Fitting an antibody to a winged helix protein

An arginine on a loop, embraced by both antibody chains, marks this site on the ArnR1-like winged helix-turn-helix domain-containing protein from Archaeoglobales. Beside the loop lie strands and helices. The binder is an antibody Fv, made of VH and VL. All structures and binding effects here come from prediction, with nothing measured in a laboratory.

Target: MPKKEKKSVLDYLDSYALQIMKPLKNGETTYSDLMIKSKLVRSNFNKRLGELLKLKLVRVAYSESKRRPFYSLTPAGKRILELLEEIERVYSEQVGELVNKQ

Starting design: VH: EVQLVQSGGGLVQPGRSLRLSCTASGFTFSSYAMSWVRQAPGKGLEWVGFIRSKADSYTTEYAASVKGRFTISRDDSKSIAYLQMNSLKTEDTAVYYCTRGGGQLDYWGQGTLVTVSS VL: DVVMTQSPLSLPVTPGEPASISCRSSQSLLLDDGANILDWYLQKPGQSPQLLIYLENNQASGVPDRFSGSGSGTDFTLKISRVEAEDVGVYYCMQNLEDSPPTFGPGTKVDIK

Modelled complex:
């Protein structure tokens, strides 16, 4: 019988995921503002946002006073973002910046 | 715990006015839009209108069936939403619900019956 | 205004079995960002309505996992995986597009056979 491979959440937590999660650190935002702040092209943004929603690291809901969808980090998403940022900090302090051009 | 407790209502003649109140507790009232939804006896739900929070300048929207006759207001210091119903018609006979939010209507009051009859 | 329809209007059920309710809109409820602006409410006998599902497939707080929403555009479904006695009541879908007044479907009455 073929065995089903189990995917890890780490398979979905790359730099593109981080580009979406970081702008949500300070609160909820609209789809359009999130895409702009992520600096991802639409197709890549839609794919990664969809994965984060499915993983329940990002959620979408109506805002408290408006009738439009807003995106925010879940409690798990906030915690995971903190850990991802800590990984980047430790690497920078112990080893140095990856390709640091710009 | 979130609670919405309604008051007002009753029997009135066509052409008269009535004001419904919705007293909120258990959440930051001033941050939320507040909506009104009604249900005629034996019928479905009909959205009446809503009022946005202070951050959205307290703007209001109304269903066409009540626009110009009904006014939604709020008093954030008392955590009360109001529905002022003027020029009432027999078609306005319904149970009136206040509900929290403008999008997802996640908490509802107990409902208040308004009967408009000669 | 966006017209909402539901089928069936009456749905007799047997506890322990699945149930499914259809909702259709006269206009697409799908925004450019992929969100479907469609919510589901339950009104149990003698009670105020309660939110079940918002934005097509998101469960409201405290709603059991047996309730799920699906669909897109103009065609939506609410499913109850295993009906319980407390699930009786009238189920309403509602569209909430920002540019128009919200409108409810006519309701689907779910009753025990």
């Amino acid at each position: 019988m073929p065995k089903k491979e189990k995917k890890s959440v780490l398979d979905y937590l790359d730099s593109y995921a981080l580009q979406i999660m970081k702008p949500l650190k300070n609160g909820e935002t609209t789809y359009s503002d999130l895409m702009i702040k992520s600096k991802l092209v639409r197709s890549n943004f839609n794919k990664r946002l969809g994965e984060l929603l499915k993983l329940k690291l990002v959620r979408v809901a109506y805002s408290e006073s408006k009738r439009r969808p807003f995106y925010s980090l879940t409690p798990a998403g906030k915690r995971i973002l903190e850990l991802l940022e800590e990984i980047e900090r430790v690497y920078s302090e112990q080893v140095g910046e990856l390709v640091n051009k710009q | 715990e979130v609670q919405l407790v309604q008051s007002g209502g009753g029997l009135v003649q066509p052409g008269r006015s009535l004001r419904l109140s919705c007293t909120a507790s258990g959440f930051t009232f001033s941050s939320y839009a507040m909506s009104w939804v009604r249900q005629a006896p034996g019928k479905g739900l009909e959205w009446v209108g809503f009022i946005r929070s202070k951050a959205d300048s307290y703007t209001t929207e109304y269903a066409a069936s009540v626009k110009g006759r009904f006014t939604i207001s709020r008093d954030d210091s008392k955590s009360i939403a109001y529905l002022q119903m003027n020029s009432l018609k027999t078609e306005d006979t319904a149970v009136y619900y206040c509900t929290r939010g403008g999008g997802q209507l996640d908490y509802w009051g107990q409902g208040t019956l308004v009967t408009v009859s000669s | 205004d966006v017209v909402m329809t539901q089928s069936p209007l009456s749905l007799p059920v047997t506890p322990g079995e699945p149930a499914s309710i259809s909702c259709r809109s006269s206009q697409s409820l799908l925004l450019d960002d992929g969100a479907n602006i469609l919510d589901w409410y339950l009104q149990k006998p003698g009670q105020s309505p309660q939110l079940l599902i918002y934005l097509e497939n998101n469960q409201a707080s405290g709603v059991p996992d047996r309730f799920s929403g699906s669909g897109s555009g103009t065609d939506f479904t609410l499913k109850i995986s295993r009906v319980e006695a407390e699930d009786v009541g009238v189920y309403y879908c509602m569209q909430n597009l920002e540019d128009s007044p919200p409108t409810f479907g006519p309701g689907t009455k779910v009753d025990i056979k």

Numbering runs sequentially along each chain. Binder residues are marked VH or VL, and unmarked residues are the target's. At the start, VH meets the loop from E64 to R67, VL CDR-L3 grips R67, and CDR-L1 and CDR-L2 cover Y62 and P69. Each mutant is compared with the parent, the best design so far.

If a mutant with VL L31V, D33Y and A35V were built, would it be predicted to bind better than the parent?

Result: Most likely, yes, and it becomes the parent. In CDR-L1, VL V31 keeps the leucine's contact with P69, and VL V35 packs against that proline, which alanine only grazed. VL Y33 reaches N46 as well as Y31, while VL D32 gains a hydrogen bond to Y71. Broader packing may outweigh losses elsewhere, including the hydrogen bond from VH Q104 to Y62, but this mutant cannot apportion the credit.

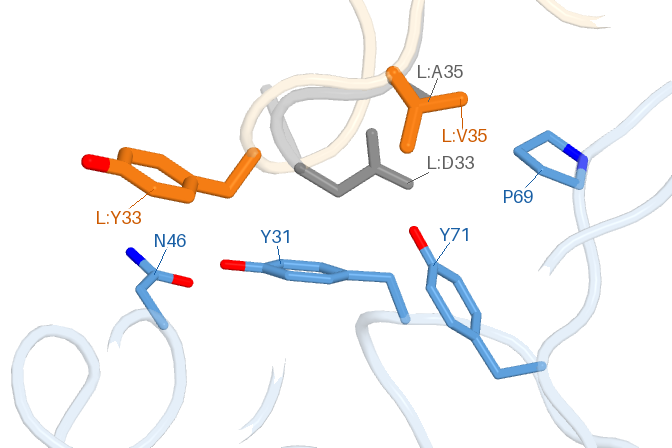
VL D33Y and A35V near target Y31, N46, P69 and Y71, with old side chains gray, new ones orange and target residues blue. In every panel, a dashed line is a polar contact in that particular model; a bond that most other predictions lack is treated as absent in the text.

Is VL E98W worth making?

Result: Not for binding, as no change is expected. The parent stays. Both residues at this CDR-L3 position hydrogen-bond to R67 through the backbone and touch R68. Tryptophan adds packing on R67 and P69, but VL V31 loses P69, so the changes may cancel.

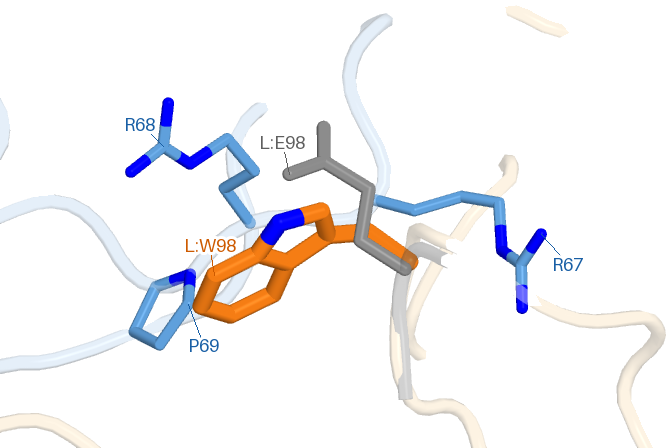
VL E98W beside target R67, R68 and P69.

Does predicted binding get better or worse with VH Q104L?

Result: Worse, most likely, so glutamine stays. Both side chains rest against Y62 from CDR-H3, so the contacts do not explain the drop. Leucine does lack the amide that could bond to the Y62 backbone, as in the starting design.

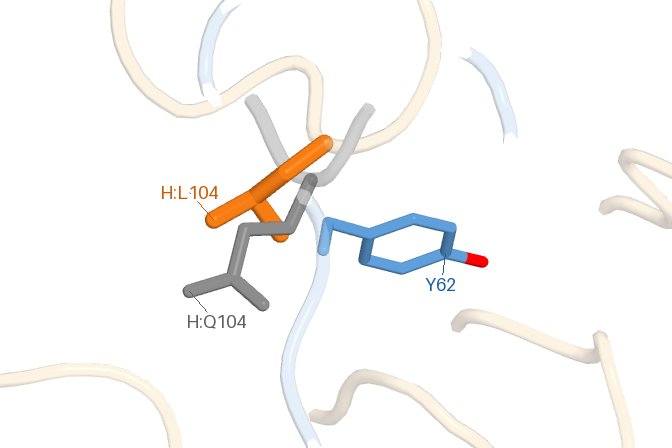
VH Q104L beside target Y62.

Should VH G101N go into affinity maturation?

Result: No; it is predicted to undermine binding severely. This CDR-H3 glycine only brushes E64, and with asparagine the complex cannot be placed reliably. The loop may need glycine's small size or its backbone freedom.

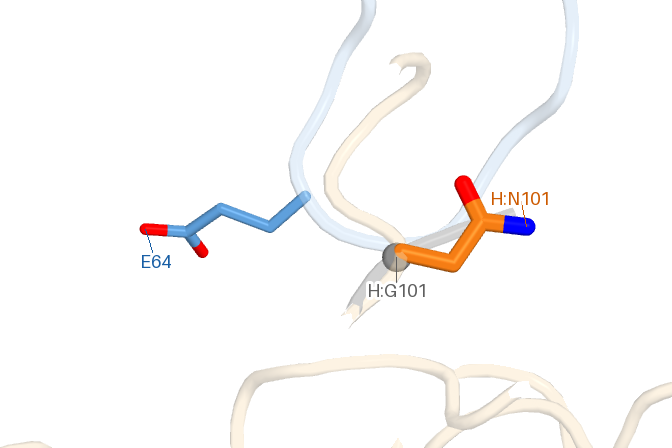
VH G101N near target E64, laid onto the parent's pose.

How does a mutant with VH F50S, VL N96E and VL E98Q fare against the parent?

Result: It is predicted to fare far worse and is dropped. In the parent all three positions meet R67: VH F50 in CDR-H2 by packing, VL N96 by a hydrogen bond, and VL E98 through its backbone. The mutant has no dependable binding arrangement. Disturbing the arginine's surroundings is a plausible cause, though no one mutation can be blamed.

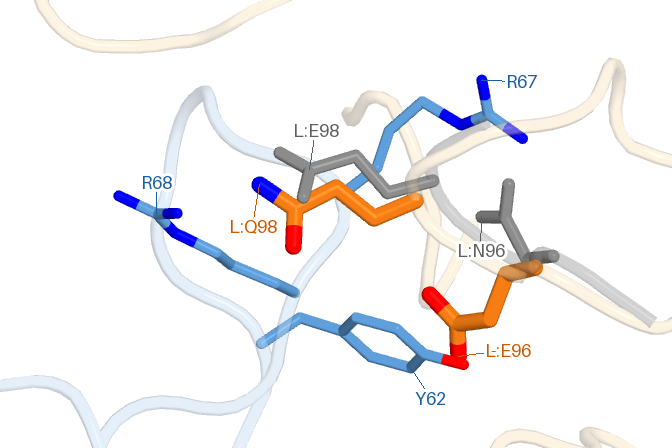
VL E98Q and N96E near target Y62, R67 and R68, laid onto the parent's pose.

Would a VH A33I mutant be expected to bind better than the parent?

Result: Probably not; they are predicted to be about even, so alanine stays. This CDR-H1 position keeps its backbone bond to E64 and its packing on S65. Isoleucine also reaches K66, but VH S53 and D56 lose their hydrogen bonds to S65, perhaps offsetting the gain.

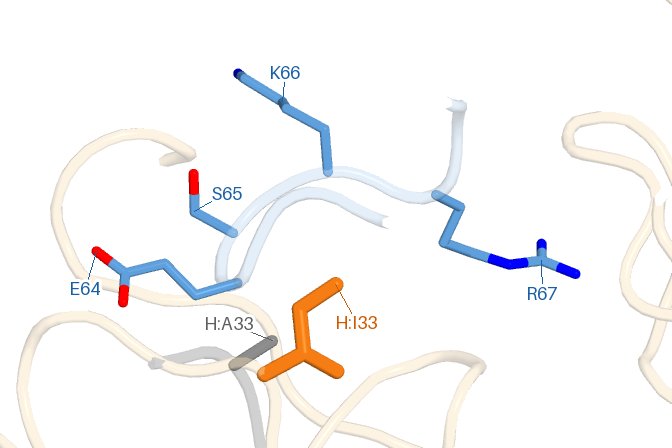
VH A33I beside target E64, S65, K66 and R67.

Is there anything to gain from VL S100N?

Result: No change in binding is expected, and serine stays. This CDR-L3 residue bonds to R67 through its backbone, which asparagine does equally well.

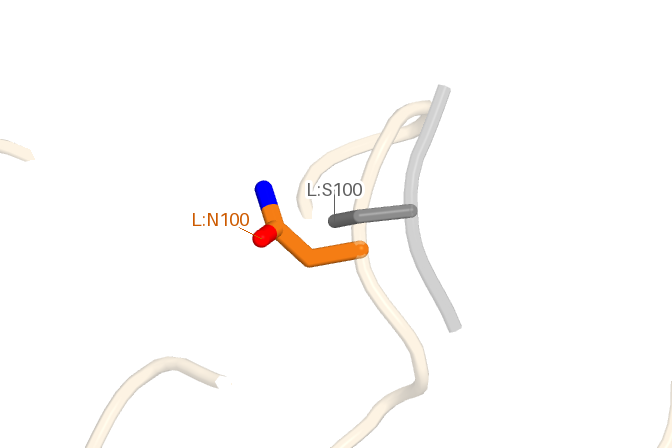
VL S100N, with no target residue close enough to be drawn.

Does VL N58R strengthen or weaken predicted binding?

Result: Most likely neither, so it is not kept. The longer arginine packs against V60, which the CDR-L2 asparagine hardly reaches, but this extra contact appears to be worth little.

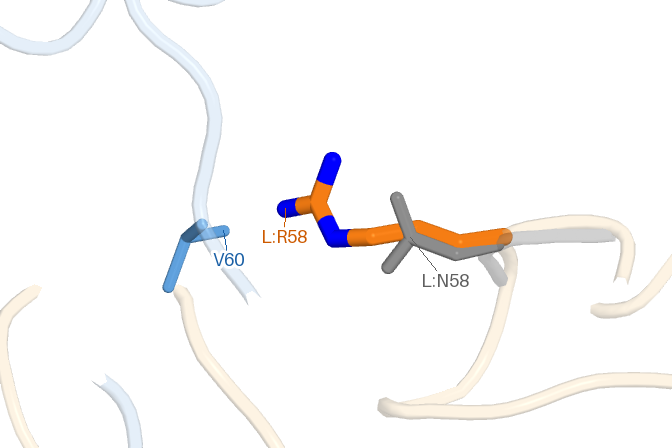
VL N58R beside target V60.

Does VH Y32R belong in affinity maturation?

Result: It is optional, since predicted binding is about the same, and the parent stays. Arginine retains the CDR-H1 tyrosine's packing on E64 and adds a salt bridge, while VH S31 gains a hydrogen bond there. Pulling charged groups out of water may cost as much as their pairing returns.

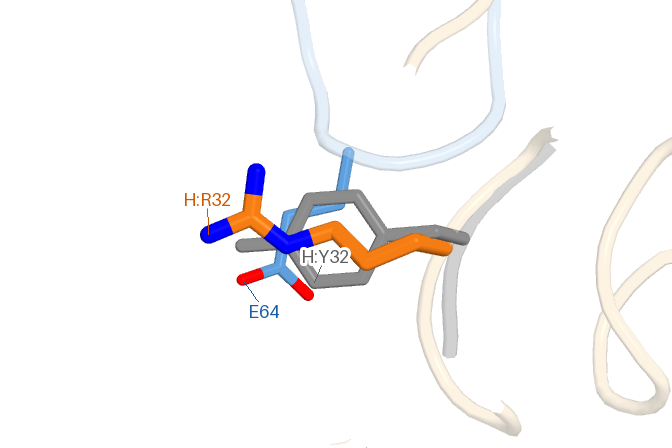
VH Y32R beside target E64.

How does VL I37V compare with the parent?

Result: It is predicted to fare better and becomes the parent. The shorter CDR-L1 side chain gives up P69 but keeps Y62. VH Q104 regains its hydrogen bond to the Y62 backbone, and VL N96 now packs against that tyrosine. Removing a methyl group may let the neighbors settle around it.

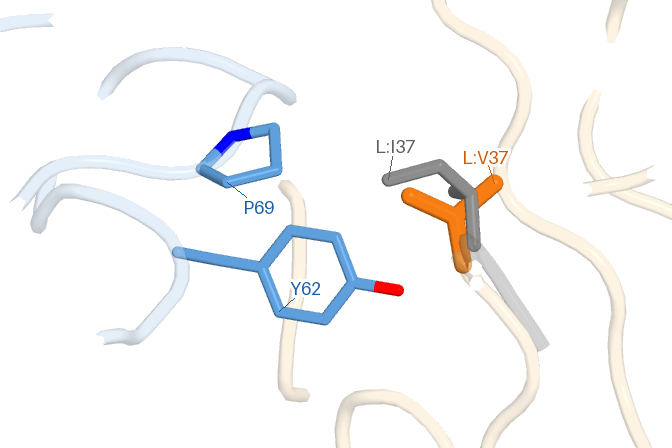
VL I37V beside target Y62 and P69.

If VL L55R were built, would it be expected to outdo the parent at binding?

Result: Probably not; it is predicted to fall far short, so leucine stays. This CDR-L2 residue lies across V60, A61, Y62 and P69, and with arginine no trustworthy complex emerges. A long, charged side chain probably suits this largely nonpolar patch poorly.

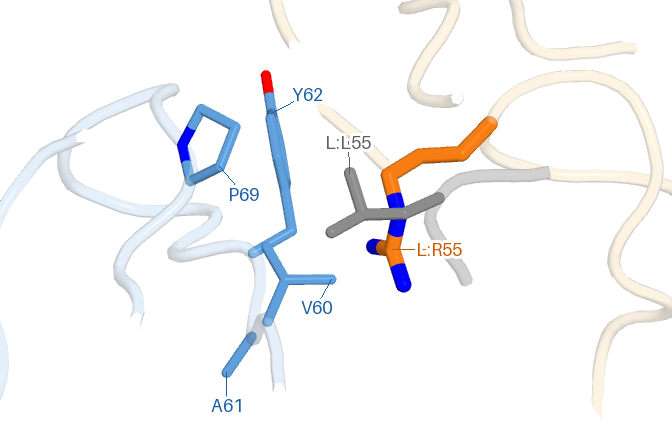
VL L55R near target V60, A61, Y62 and P69, laid onto the parent's pose.

Is VL Y33D worth making?

Result: Probably not; binding is predicted to fall, and tyrosine stays. Restoring the original aspartate creates a salt bridge with R42 but sacrifices packing on Y31 and N46, and VL D32 loses its bond to Y71. Tested alone, the ring seems more useful here than the charge.

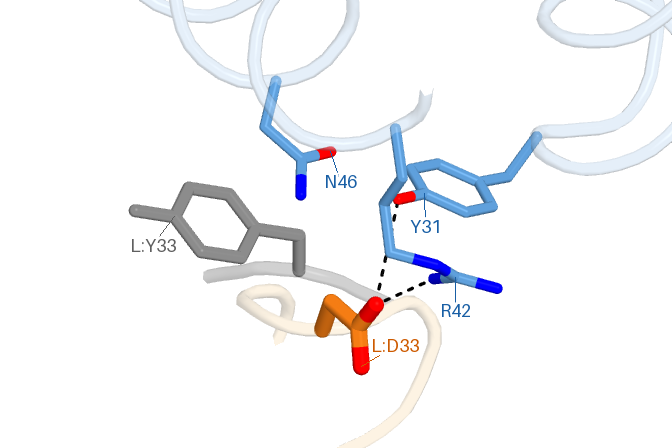
VL Y33D beside target Y31, R42 and N46.

Does predicted binding rise or fall with VL G34I?

Result: It most likely rises, making this the new parent. The CDR-L1 glycine has no lasting contact, whereas isoleucine packs against helical N46 and L49. VL Y33 also reaches R42, and VL V35 shifts from P69 to Y71. The branched, nonpolar side chain appears to cover unused helix surface.

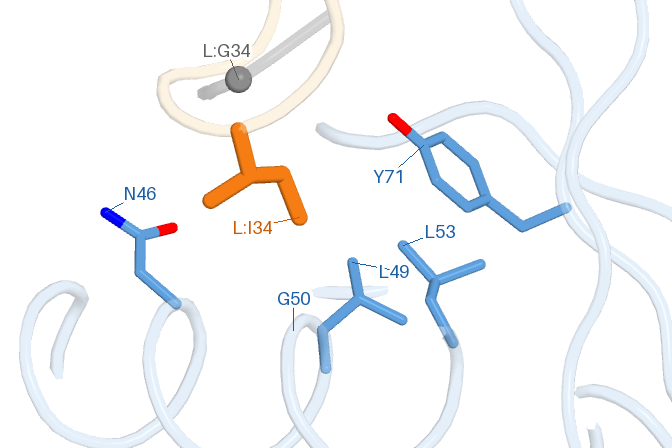
VL G34I beside target N46, L49, G50, L53 and Y71.

Should VH G103M be taken into affinity maturation?

Result: No; it is predicted to weaken binding. This CDR-H3 glycine just skims Y62, K66 and R67. Methionine packs against Y62 and R67, but VH A33 and S53 lose their hold on S65, suggesting that the added bulk displaces the target loop.

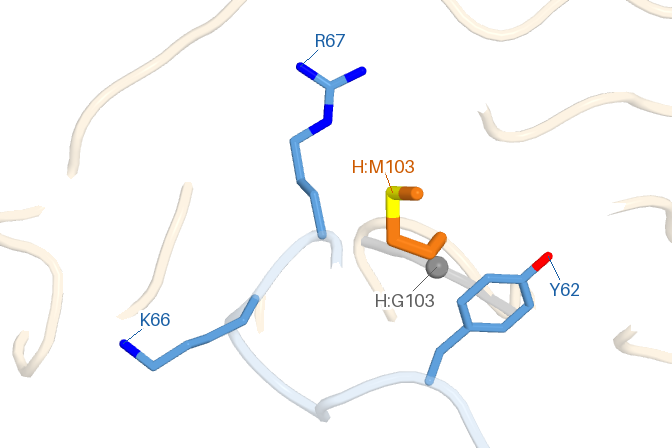
VH G103M beside target Y62, K66 and R67.

How does a mutant with VL D39P, E98R and P101S fare?

Result: Its predicted binding is far worse, so the parent stays. Proline at VL 39 in CDR-L1 loses the aspartate's hydrogen bond and packing with Y62. VL E98, which in this parent forms a salt bridge with R68, becomes a like charge beside it. Serine at VL 101 loses a faint contact with R67, and VH A33 loses its backbone bond to E64. The mutations' separate shares are unknown.

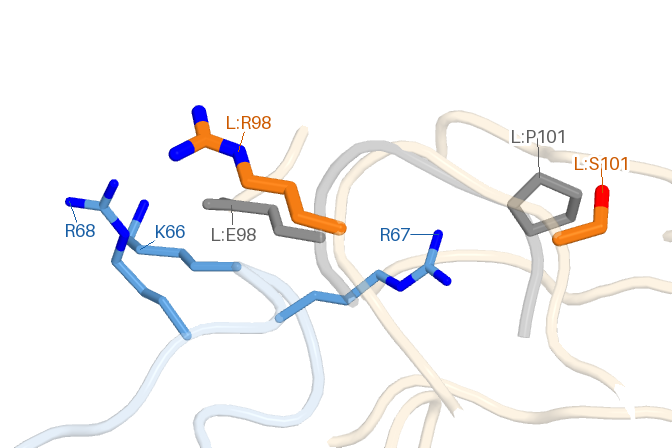
VL E98R and P101S near target K66, R67 and R68.

The best design carries VL L31V, D33Y, G34I, A35V and I37V, all in CDR-L1. It is predicted to bind far better than the start, with a confidently modelled interface.

Final design: VH: EVQLVQSGGGLVQPGRSLRLSCTASGFTFSSYAMSWVRQAPGKGLEWVGFIRSKADSYTTEYAASVKGRFTISRDDSKSIAYLQMNSLKTEDTAVYYCTRGGGQLDYWGQGTLVTVSS VL: DVVMTQSPLSLPVTPGEPASISCRSSQSLLVDYIVNVLDWYLQKPGQSPQLLIYLENNQASGVPDRFSGSGSGTDFTLKISRVEAEDVGVYYCMQNLEDSPPTFGPGTKVDIK

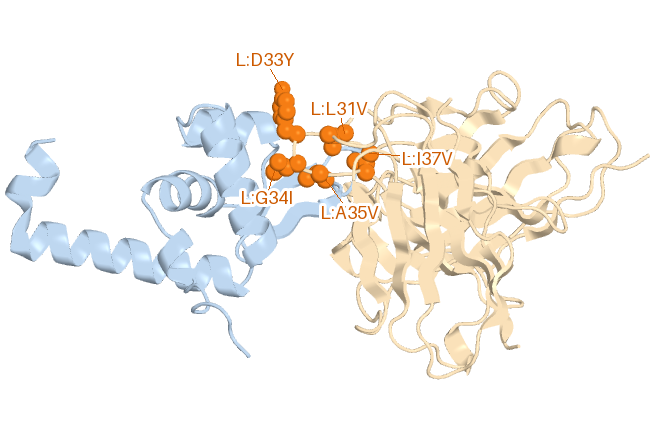
The whole final complex, with the target pale blue, the binder pale orange and side chains that differ from the start as orange spheres.

The predictions favor a CDR-L1 that packs broadly against the helices and strands: an aromatic ring at VL 33 for Y31, R42 and N46, isoleucine at VL 34 for N46 and L49, and compact valines at VL 31, 35 and 37. Around Y62 they favor nonpolar VL L55 and polar VH Q104, with VL D39 also bonding to the tyrosine. The best models hold R67 between VH F50 and CDR-L3, using VL N96 and backbone hydrogen bonds, while VH A33, S53 and D56 secure E64, S65 and K66.

They disfavor side chains in place of the glycines at VH 101 and 103, arginine at VL 55, aspartate at VL 33, and the combined changes tried around R67 and Y62. An added contact or salt bridge brings no assured gain in predicted binding, especially when it costs the hydrogen bonds to S65.